Replacements in a minibinder against a MobA-like NTP transferase domain

The target is the MobA-like NTP transferase domain-containing protein of Leadbetterella byssophila.

Target sequence: MNTGAVILAGGESKRMGKIKALLPVNEIPIIRYLGDRLIETDLHPIVIVLGAHRKQIAPALEGMPIGVIDNPDWQNGLGTSLRMGLVGSYMITKGIDALIFMAVDMPEVSVDHLESLKKAAESEVEVVFTKGTDFPFIVKSSAFLQILDLNHDQAIESLKKLPHLEIDFGGMLDLNHYDDYLNYEWKP

Starting binder: MTIEEFIDKIKKLFLKYLENPDDEYLIHKIREEFKELIEEYEPQFDSDDLEVRIIRSLFDYIFRNQ

Predicted complex (target, then binder):
């Protein structure tokens, strides 16, 4: 099953006052740290969707073998960014069987977590979510048309109306809390 | 033209668009070619086809400020 990855980095960080994607990890921005980890997987294509902070984030991605697409409609809800992630992925390659959507807010998604999503997606469901959190999740190509119709803040709830599973996978870092970032022990 | 050939032409234009964000003359010519391809060939395809819907979304992106 050919599986692509979409990193959602289009939102605005109102709680922390800092652009989360640019917080340093080992002297590089978190968005590059996440991208470097995904390049080592068999996921293809890899696309980053920008929005609110595109001018600040895009330079940090220069030279990466990763598709970068801007979503100027980011203010109208998460669904607009999911749609642009699908569009960008399709323009890079044909024959995408599934897309994993992940948020820059949770950069420590493990390879084991991604493989668990892919394995659960081998069933008859269209979407596999991670229990207890909105991201990451995987959408099979049979549901891509539903992604194209997502234009509102209720994107995740709309996807949950499709045949789906939830998998358990704990221990993920959430950068909505600045103290968690400062105390976290980053891995290579 | 088959839908596959249409998609391939659109992909090539879009990649060129992404690679040349500051070349206003080239971007203008790319937009003209997008419009010509879509007007000539899109009516021949099923408007509910996933690939046609993706191309429509891409067109809206390319022309977002026009």
């Amino acid at each position: 099953m050919n599986t692509g990855a979409v990193i959602l980095a289009g939102g605005e960080s109102k709680r922390m006052g800092k652009i989360k994607a640019l917080l340093p990890v080992n002297e590089i921005p978190i968005i590059r740290y996440l991208g470097d980890r995904l390049i080592e997987t068999d996921l293809h294509p890899i696309v980053i969707v920008l929005g609110a902070h595109r001018k600040q984030i895009a330079p940090a991605l220069e030279g990466m073998p990763i598709g970068v697409i801007d979503n100027p409609d980011w203010q109208n809800g998460l669904g607009t960014s999911l749609r642009m992630g699908l569009v960008g992925s399709y323009m890079i390659t044909k024959g995408i069987d599934a897309l994993i959507f992940m948020a820059v807010d949770m950069p420590e998604v493990s390879v084991d977590h991604l493989e668990s999503l892919k394995k659960a997606a081998e069933s008859e469901v269209e979407v596999v979510f991670t229990k207890g959190t909105d991201f990451p999740f995987i959408v099979k190509s049979s549901a891509f048309l539903q992604i194209l119709d997502l234009n509102h803040d209720q994107a995740i709830e709309s996807l949950k109306k499709l045949p789906h599973l939830e998998i358990d996978f704990g221990g993920m870092l959430d950068l909505n809390h600045y103290d968690d970032y400062l105390n976290y022990e980053w891995k290579p | 033209m088959t839908i596959e050939e249409f998609i391939d032409k659109i992909k090539k234009l879009f990649l060129k668009y992404l690679e040349n964000p500051d070349d206003e003359y080239l971007i203008h010519k790319i937009r003209e070619e997008f419009k010509e391809l879509i007007e000539e060939y899109e009516p021949q395809f099923d408007s509910d086809d996933l690939e046609v819907r993706i191309i429509r979304s891409l067109f809206d992106y390319i022309f977002r400020n026009q």

All structures and effects on binding described here are computed, not measured.

Binding after the first replacement, K to P at position 11, is predicted to be weaker. The lysine, on the binder's first helix, hydrogen bonds to the backbone of target Y90 and rests against target M91. Proline keeps only the M91 contact and probably strains the helix, so the starting binder remains the working design.

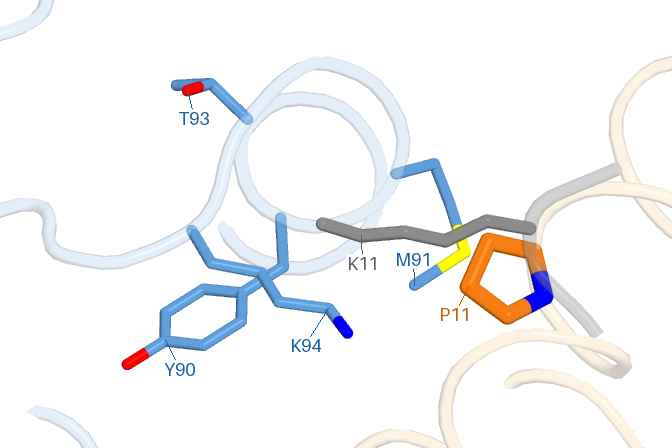
K to P at position 11 near target Y90 and M91, with the old side chain gray, the new one orange and target residues blue. The close-ups each come from a single predicted structure, whose polar contacts are dashed; the text counts only contacts that most of the models share.

The next mutant carries K to V at position 11, F to M at 14, E to W at 51 and R to V at 53; predicted binding is greatly diminished. No reliable complex emerges. The original residues supply hydrogen bonds to target Y90, packing against I69 and M91, and a salt bridge to D149, and any of these could be missed.

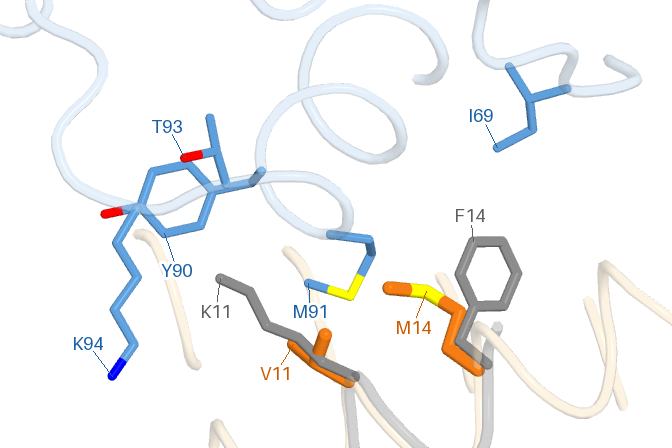
K to V at 11 and F to M at 14, overlaid on the earlier pose near target I69, Y90 and M91.

Consider I to L at position 54, which tends to worsen predicted binding. Leucine, on the third helix, keeps isoleucine's contacts with target V87, Y90 and L148 and adds L86, while binder Y61 shifts away from target P72. The contacts do not clearly explain the loss.

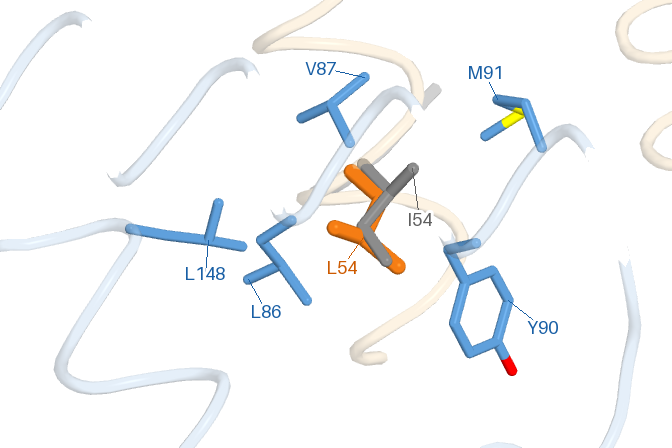
I to L at 54 among target L86, V87, Y90 and L148.

A round with K to Q at position 11 seems to help predicted binding. Glutamine still meets target M91, adds K94, and here hydrogen bonds to the backbone of I92 instead of Y90. A neutral amide plausibly sits better beside K94 than another positive charge does. This becomes the working design.

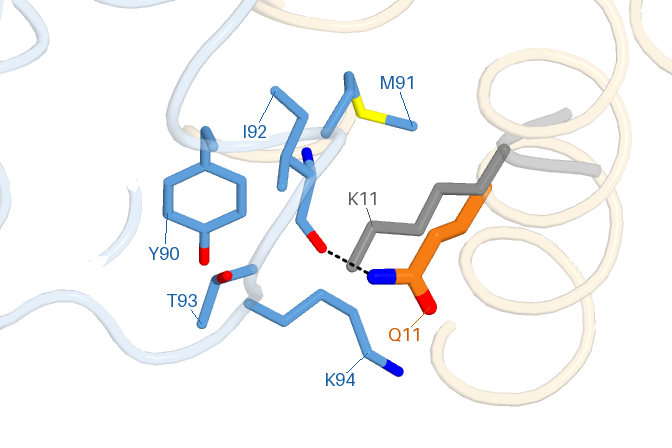
K to Q at 11 beside target M91, I92 and K94.

What F to L at position 14 and L to M at 50 do to modelled binding is weaken it considerably. Position 14 loses target G88, position 50 loses target Y90 and F144, and the binder shifts. Both newcomers are hydrophobic, so shape probably matters at one or both sites.

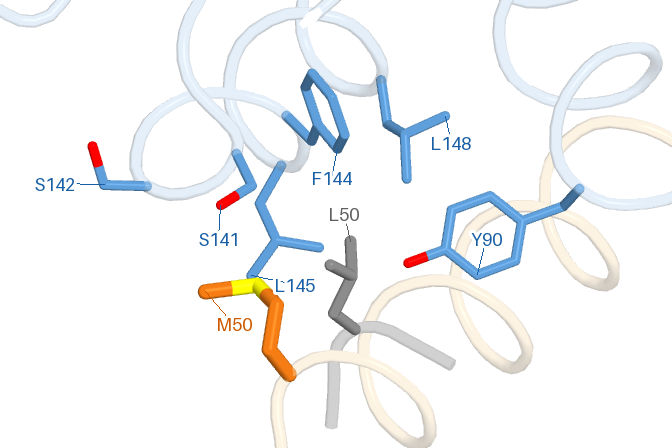
L to M at 50 near target Y90, F144 and L145.

Following L to I at position 26, E to D at 51, I to M at 54 and R to K at 64, predicted affinity increases over the working design. The flexible methionine reaches target L86, F144 and L148 while keeping V87 and Y90. Binder K64 gains a salt bridge to target D73, D51 preserves the hydrogen bond to Y90, and I26 makes no lasting contact. The credit cannot be divided, and all four are carried forward.

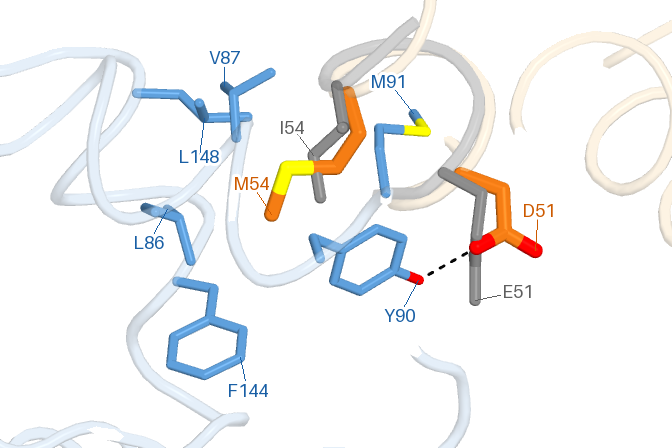
I to M at 54 and E to D at 51 with target L86, V87, Y90, F144 and L148.

Binding after M to Q at position 54 is predicted to be much weaker, with no dependable placement of the binder. Glutamine is about as long as methionine, so the likely trouble is a polar amide in the greasy pocket formed by target L86, V87, Y90, F144 and L148.

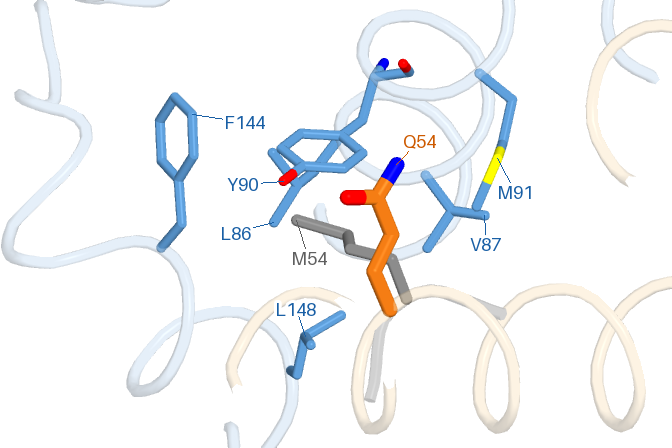
M to Q at 54, overlaid on the earlier pose among target L86, V87, Y90, F144 and L148.

Another mutant combines Q to A at position 11, D to Y at 22, D to L at 51 and I to L at 55; computed binding is sharply diminished. The docking becomes uncertain. Alanine and leucine cannot make the side-chain hydrogen bonds that binder Q11 and D51 offer target Y90, which may contribute.

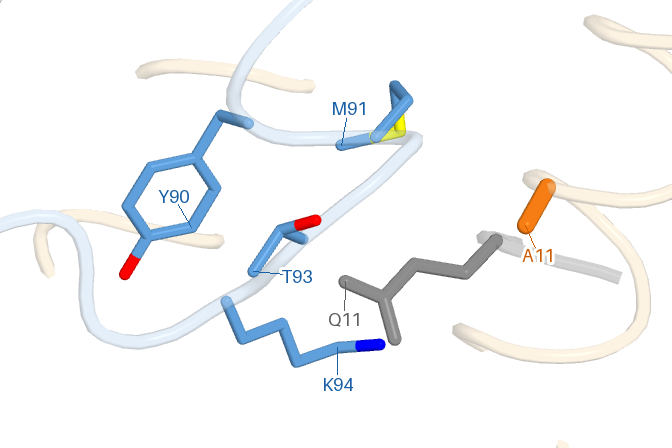
Q to A at 11 near target Y90, M91 and K94.

Consider L to A at position 15, M to S at 54, L to G at 58 and Y to N at 61, which together are expected to worsen binding greatly. The binder settles into a different pose. These smaller side chains give up packing against target I92, the V87 pocket and M84, presumably leaving too little hydrophobic surface to hold the original arrangement.

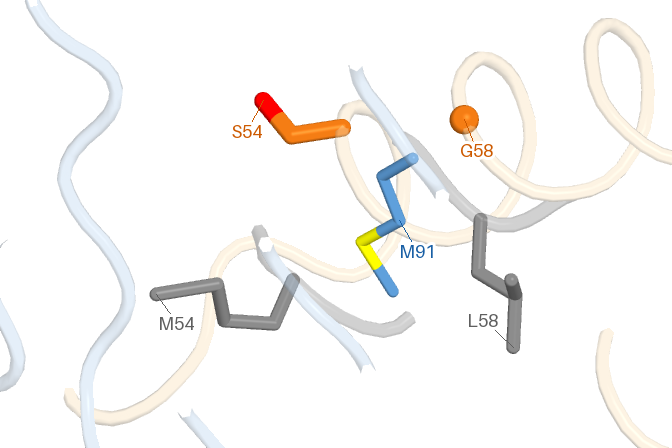
M to S at 54 and L to G at 58 near target M91, with the two binders superposed.

A round with R to H at position 53, I to V at 55, L to P at 58 and K to R at 64 seems to hurt predicted binding badly. No convincing complex forms. Proline probably disrupts the third helix, and histidine is a poor substitute in arginine's salt bridge to target D149.

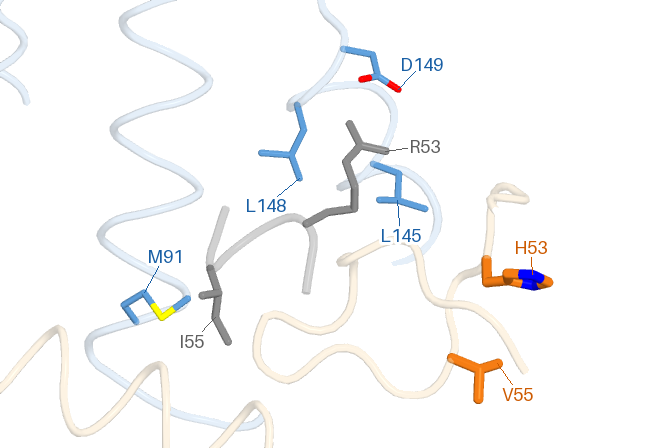
R to H at 53 and I to V at 55, overlaid on the earlier pose near target M91, L145 and D149.

What F to M at position 34 and L to A at 58 do to predicted binding is strengthen it. Position 34, on the second helix, has no persistent target contact before or after. Alanine keeps target M91 but releases V87, which binder S57 now meets. A small, helix-friendly residue may let the surfaces settle together, though the contacts leave the gain unexplained. Both replacements enter the working design.

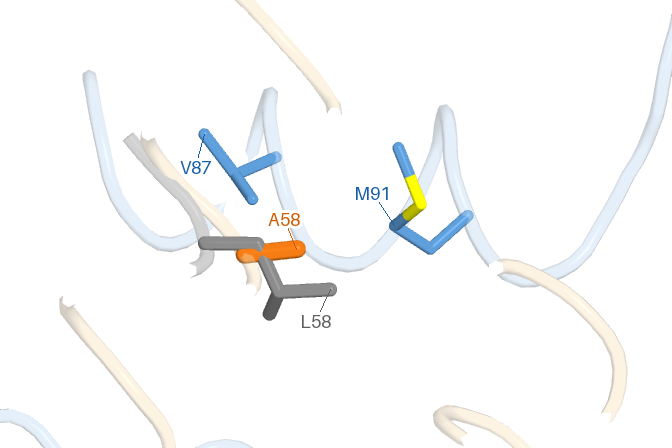
L to A at 58 beside target V87 and M91.

Following L to F at position 18, R to K at 53, A to I at 58 and N to D at 65, predicted affinity decreases steeply. The bulkier F18 and I58 touch more of the target, but the binder shifts, perhaps to make room. Its salt bridges from position 53 to target D149 and from D8 to target K94 disappear, as does the contact between position 65 and target P72.

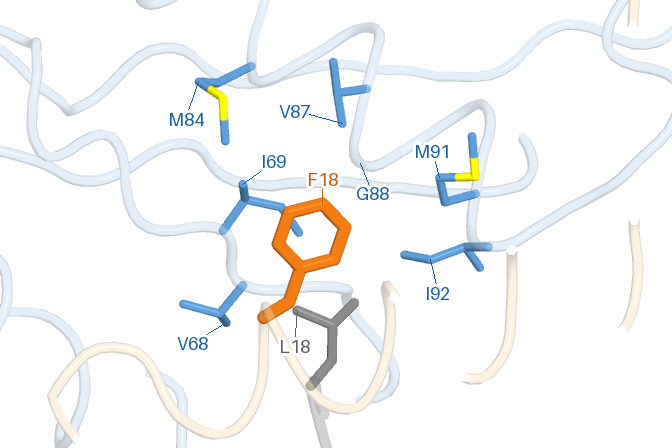
L to F at 18 among target I69, M84, V87, G88 and I92.

Binding after I to L at position 10, L to V at 18, D to Q at 51 and N to V at 65 is modelled as far weaker. The shorter V18 loses target I92 and only grazes I69, while Q51 drops the hydrogen bond to target Y90. Either loss could matter, since positions 10 and 65 keep much the same contacts.

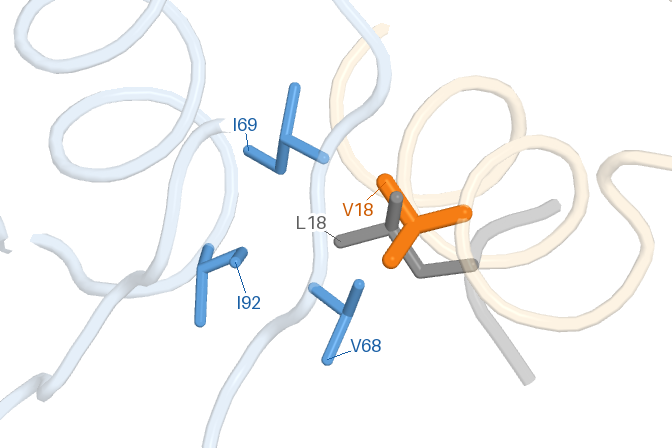
L to V at 18 near target V68, I69 and I92.

The next mutant has F to L at position 14, L to Y at 15, L to E at 50 and Y to M at 61; predicted binding is heavily diminished. Binder Y15 still meets target I92, but L14 loses I69 and G88, and the charged E50 loses Y90 and F144. Methionine at 61 gives up tyrosine's packing on target I69 and its hydrogen bond to the D70 backbone.

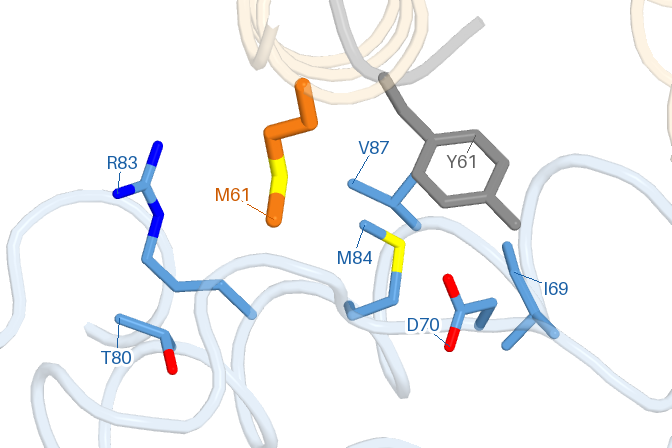
Y to M at 61 near target I69, D70, R83 and M84.

Consider I to L at position 10, Q to E at 11, F to Y at 14 and M to V at 54, which are predicted to worsen binding markedly. The binder has no trustworthy pose. Valine may be too short for the pocket reaching target F144, and tyrosine brings a hydroxyl to the nonpolar patch around target M91.

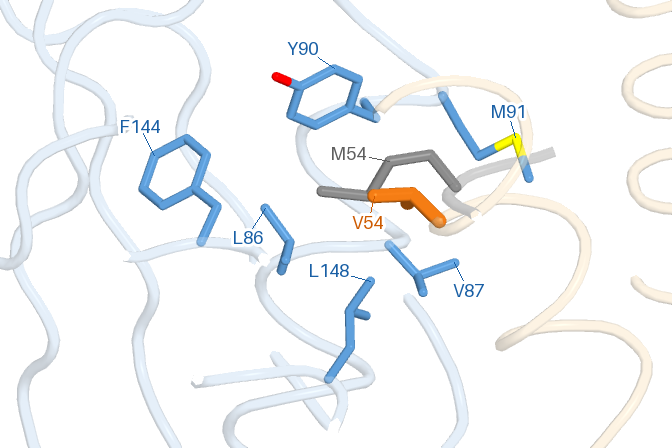
M to V at 54 among target L86, V87, Y90, F144 and L148.

A round with L to K at position 15, D to F at 51, Y to F at 61 and N to G at 65 seems to hurt computed binding severely. The placement is again unreliable. Possible causes include a charge where leucine covered target I92 and the removal of groups that hydrogen bond to target Y90 and D70.

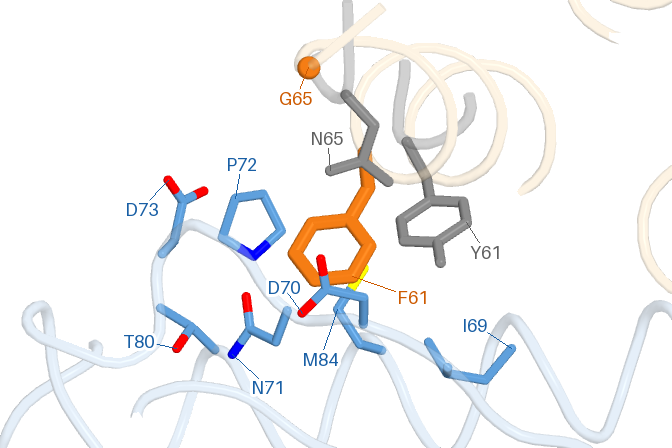
Y to F at 61 and N to G at 65, overlaid on the earlier pose near target I69, D70 and P72.

What I to G at position 10 and F to V at 63 do to predicted binding is weaken it. Binder I10 only brushes target M91, a contact glycine loses, and position 63 has no regular target contact either way. Binder I7 also leaves M91. The cost may lie in the binder's own helix stability and packing.

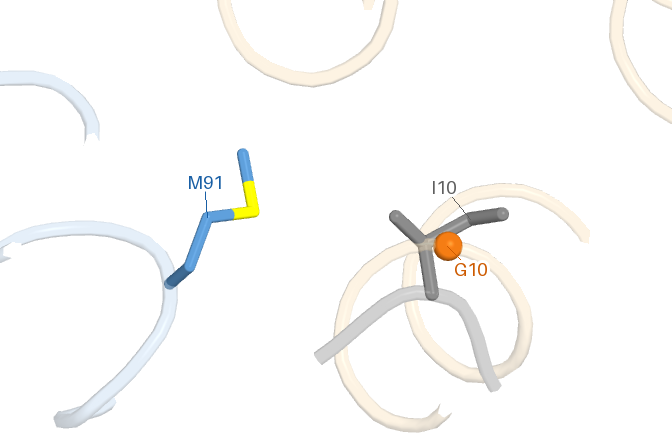
I to G at 10 near target M91.

The best design is the one from round 11, predicted to bind far better than the start through a confidently modelled interface. It carries Q11, I26, M34, D51, M54, A58 and K64.

Final binder: MTIEEFIDKIQKLFLKYLENPDDEYIIHKIREEMKELIEEYEPQFDSDDLDVRMIRSAFDYIFKNQ

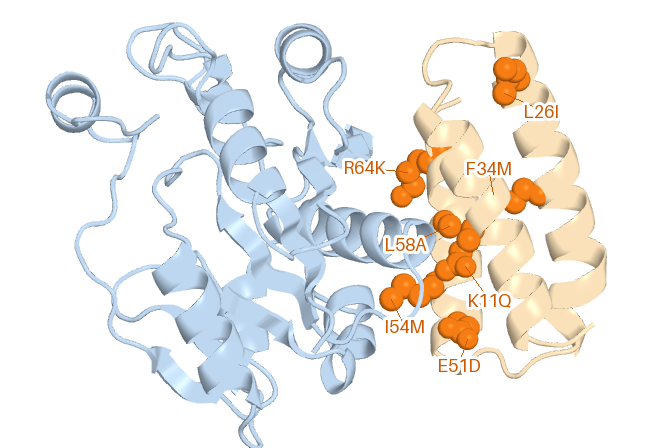
The whole complex, with the target pale blue, the binder pale orange and side chains that differ from the start as orange spheres.

The predictions favor a binder whose first and third helices cover the hydrophobic surface around target V87, Y90 and M91. Position 54 does best with a long, flexible, nonpolar side chain reaching L86, F144 and L148. Around it, the favored design has leucine at 50, an aromatic ring at 14, leucines at 15 and 18 against target I92, and a small alanine at 58.

At the edges, the predictions favor a neutral amide at 11 for the target backbone, aspartate at 51 for Y90, tyrosine at 61 for D70 and M84, and positive charges at 53 and 64 for D149 and D73. They disfavor proline or glycine in the helices, polar groups in the position 54 pocket, and wholesale shrinking of the hydrophobic face. Only positions 11 and 54 are tested alone, so the other preferences are more tentative.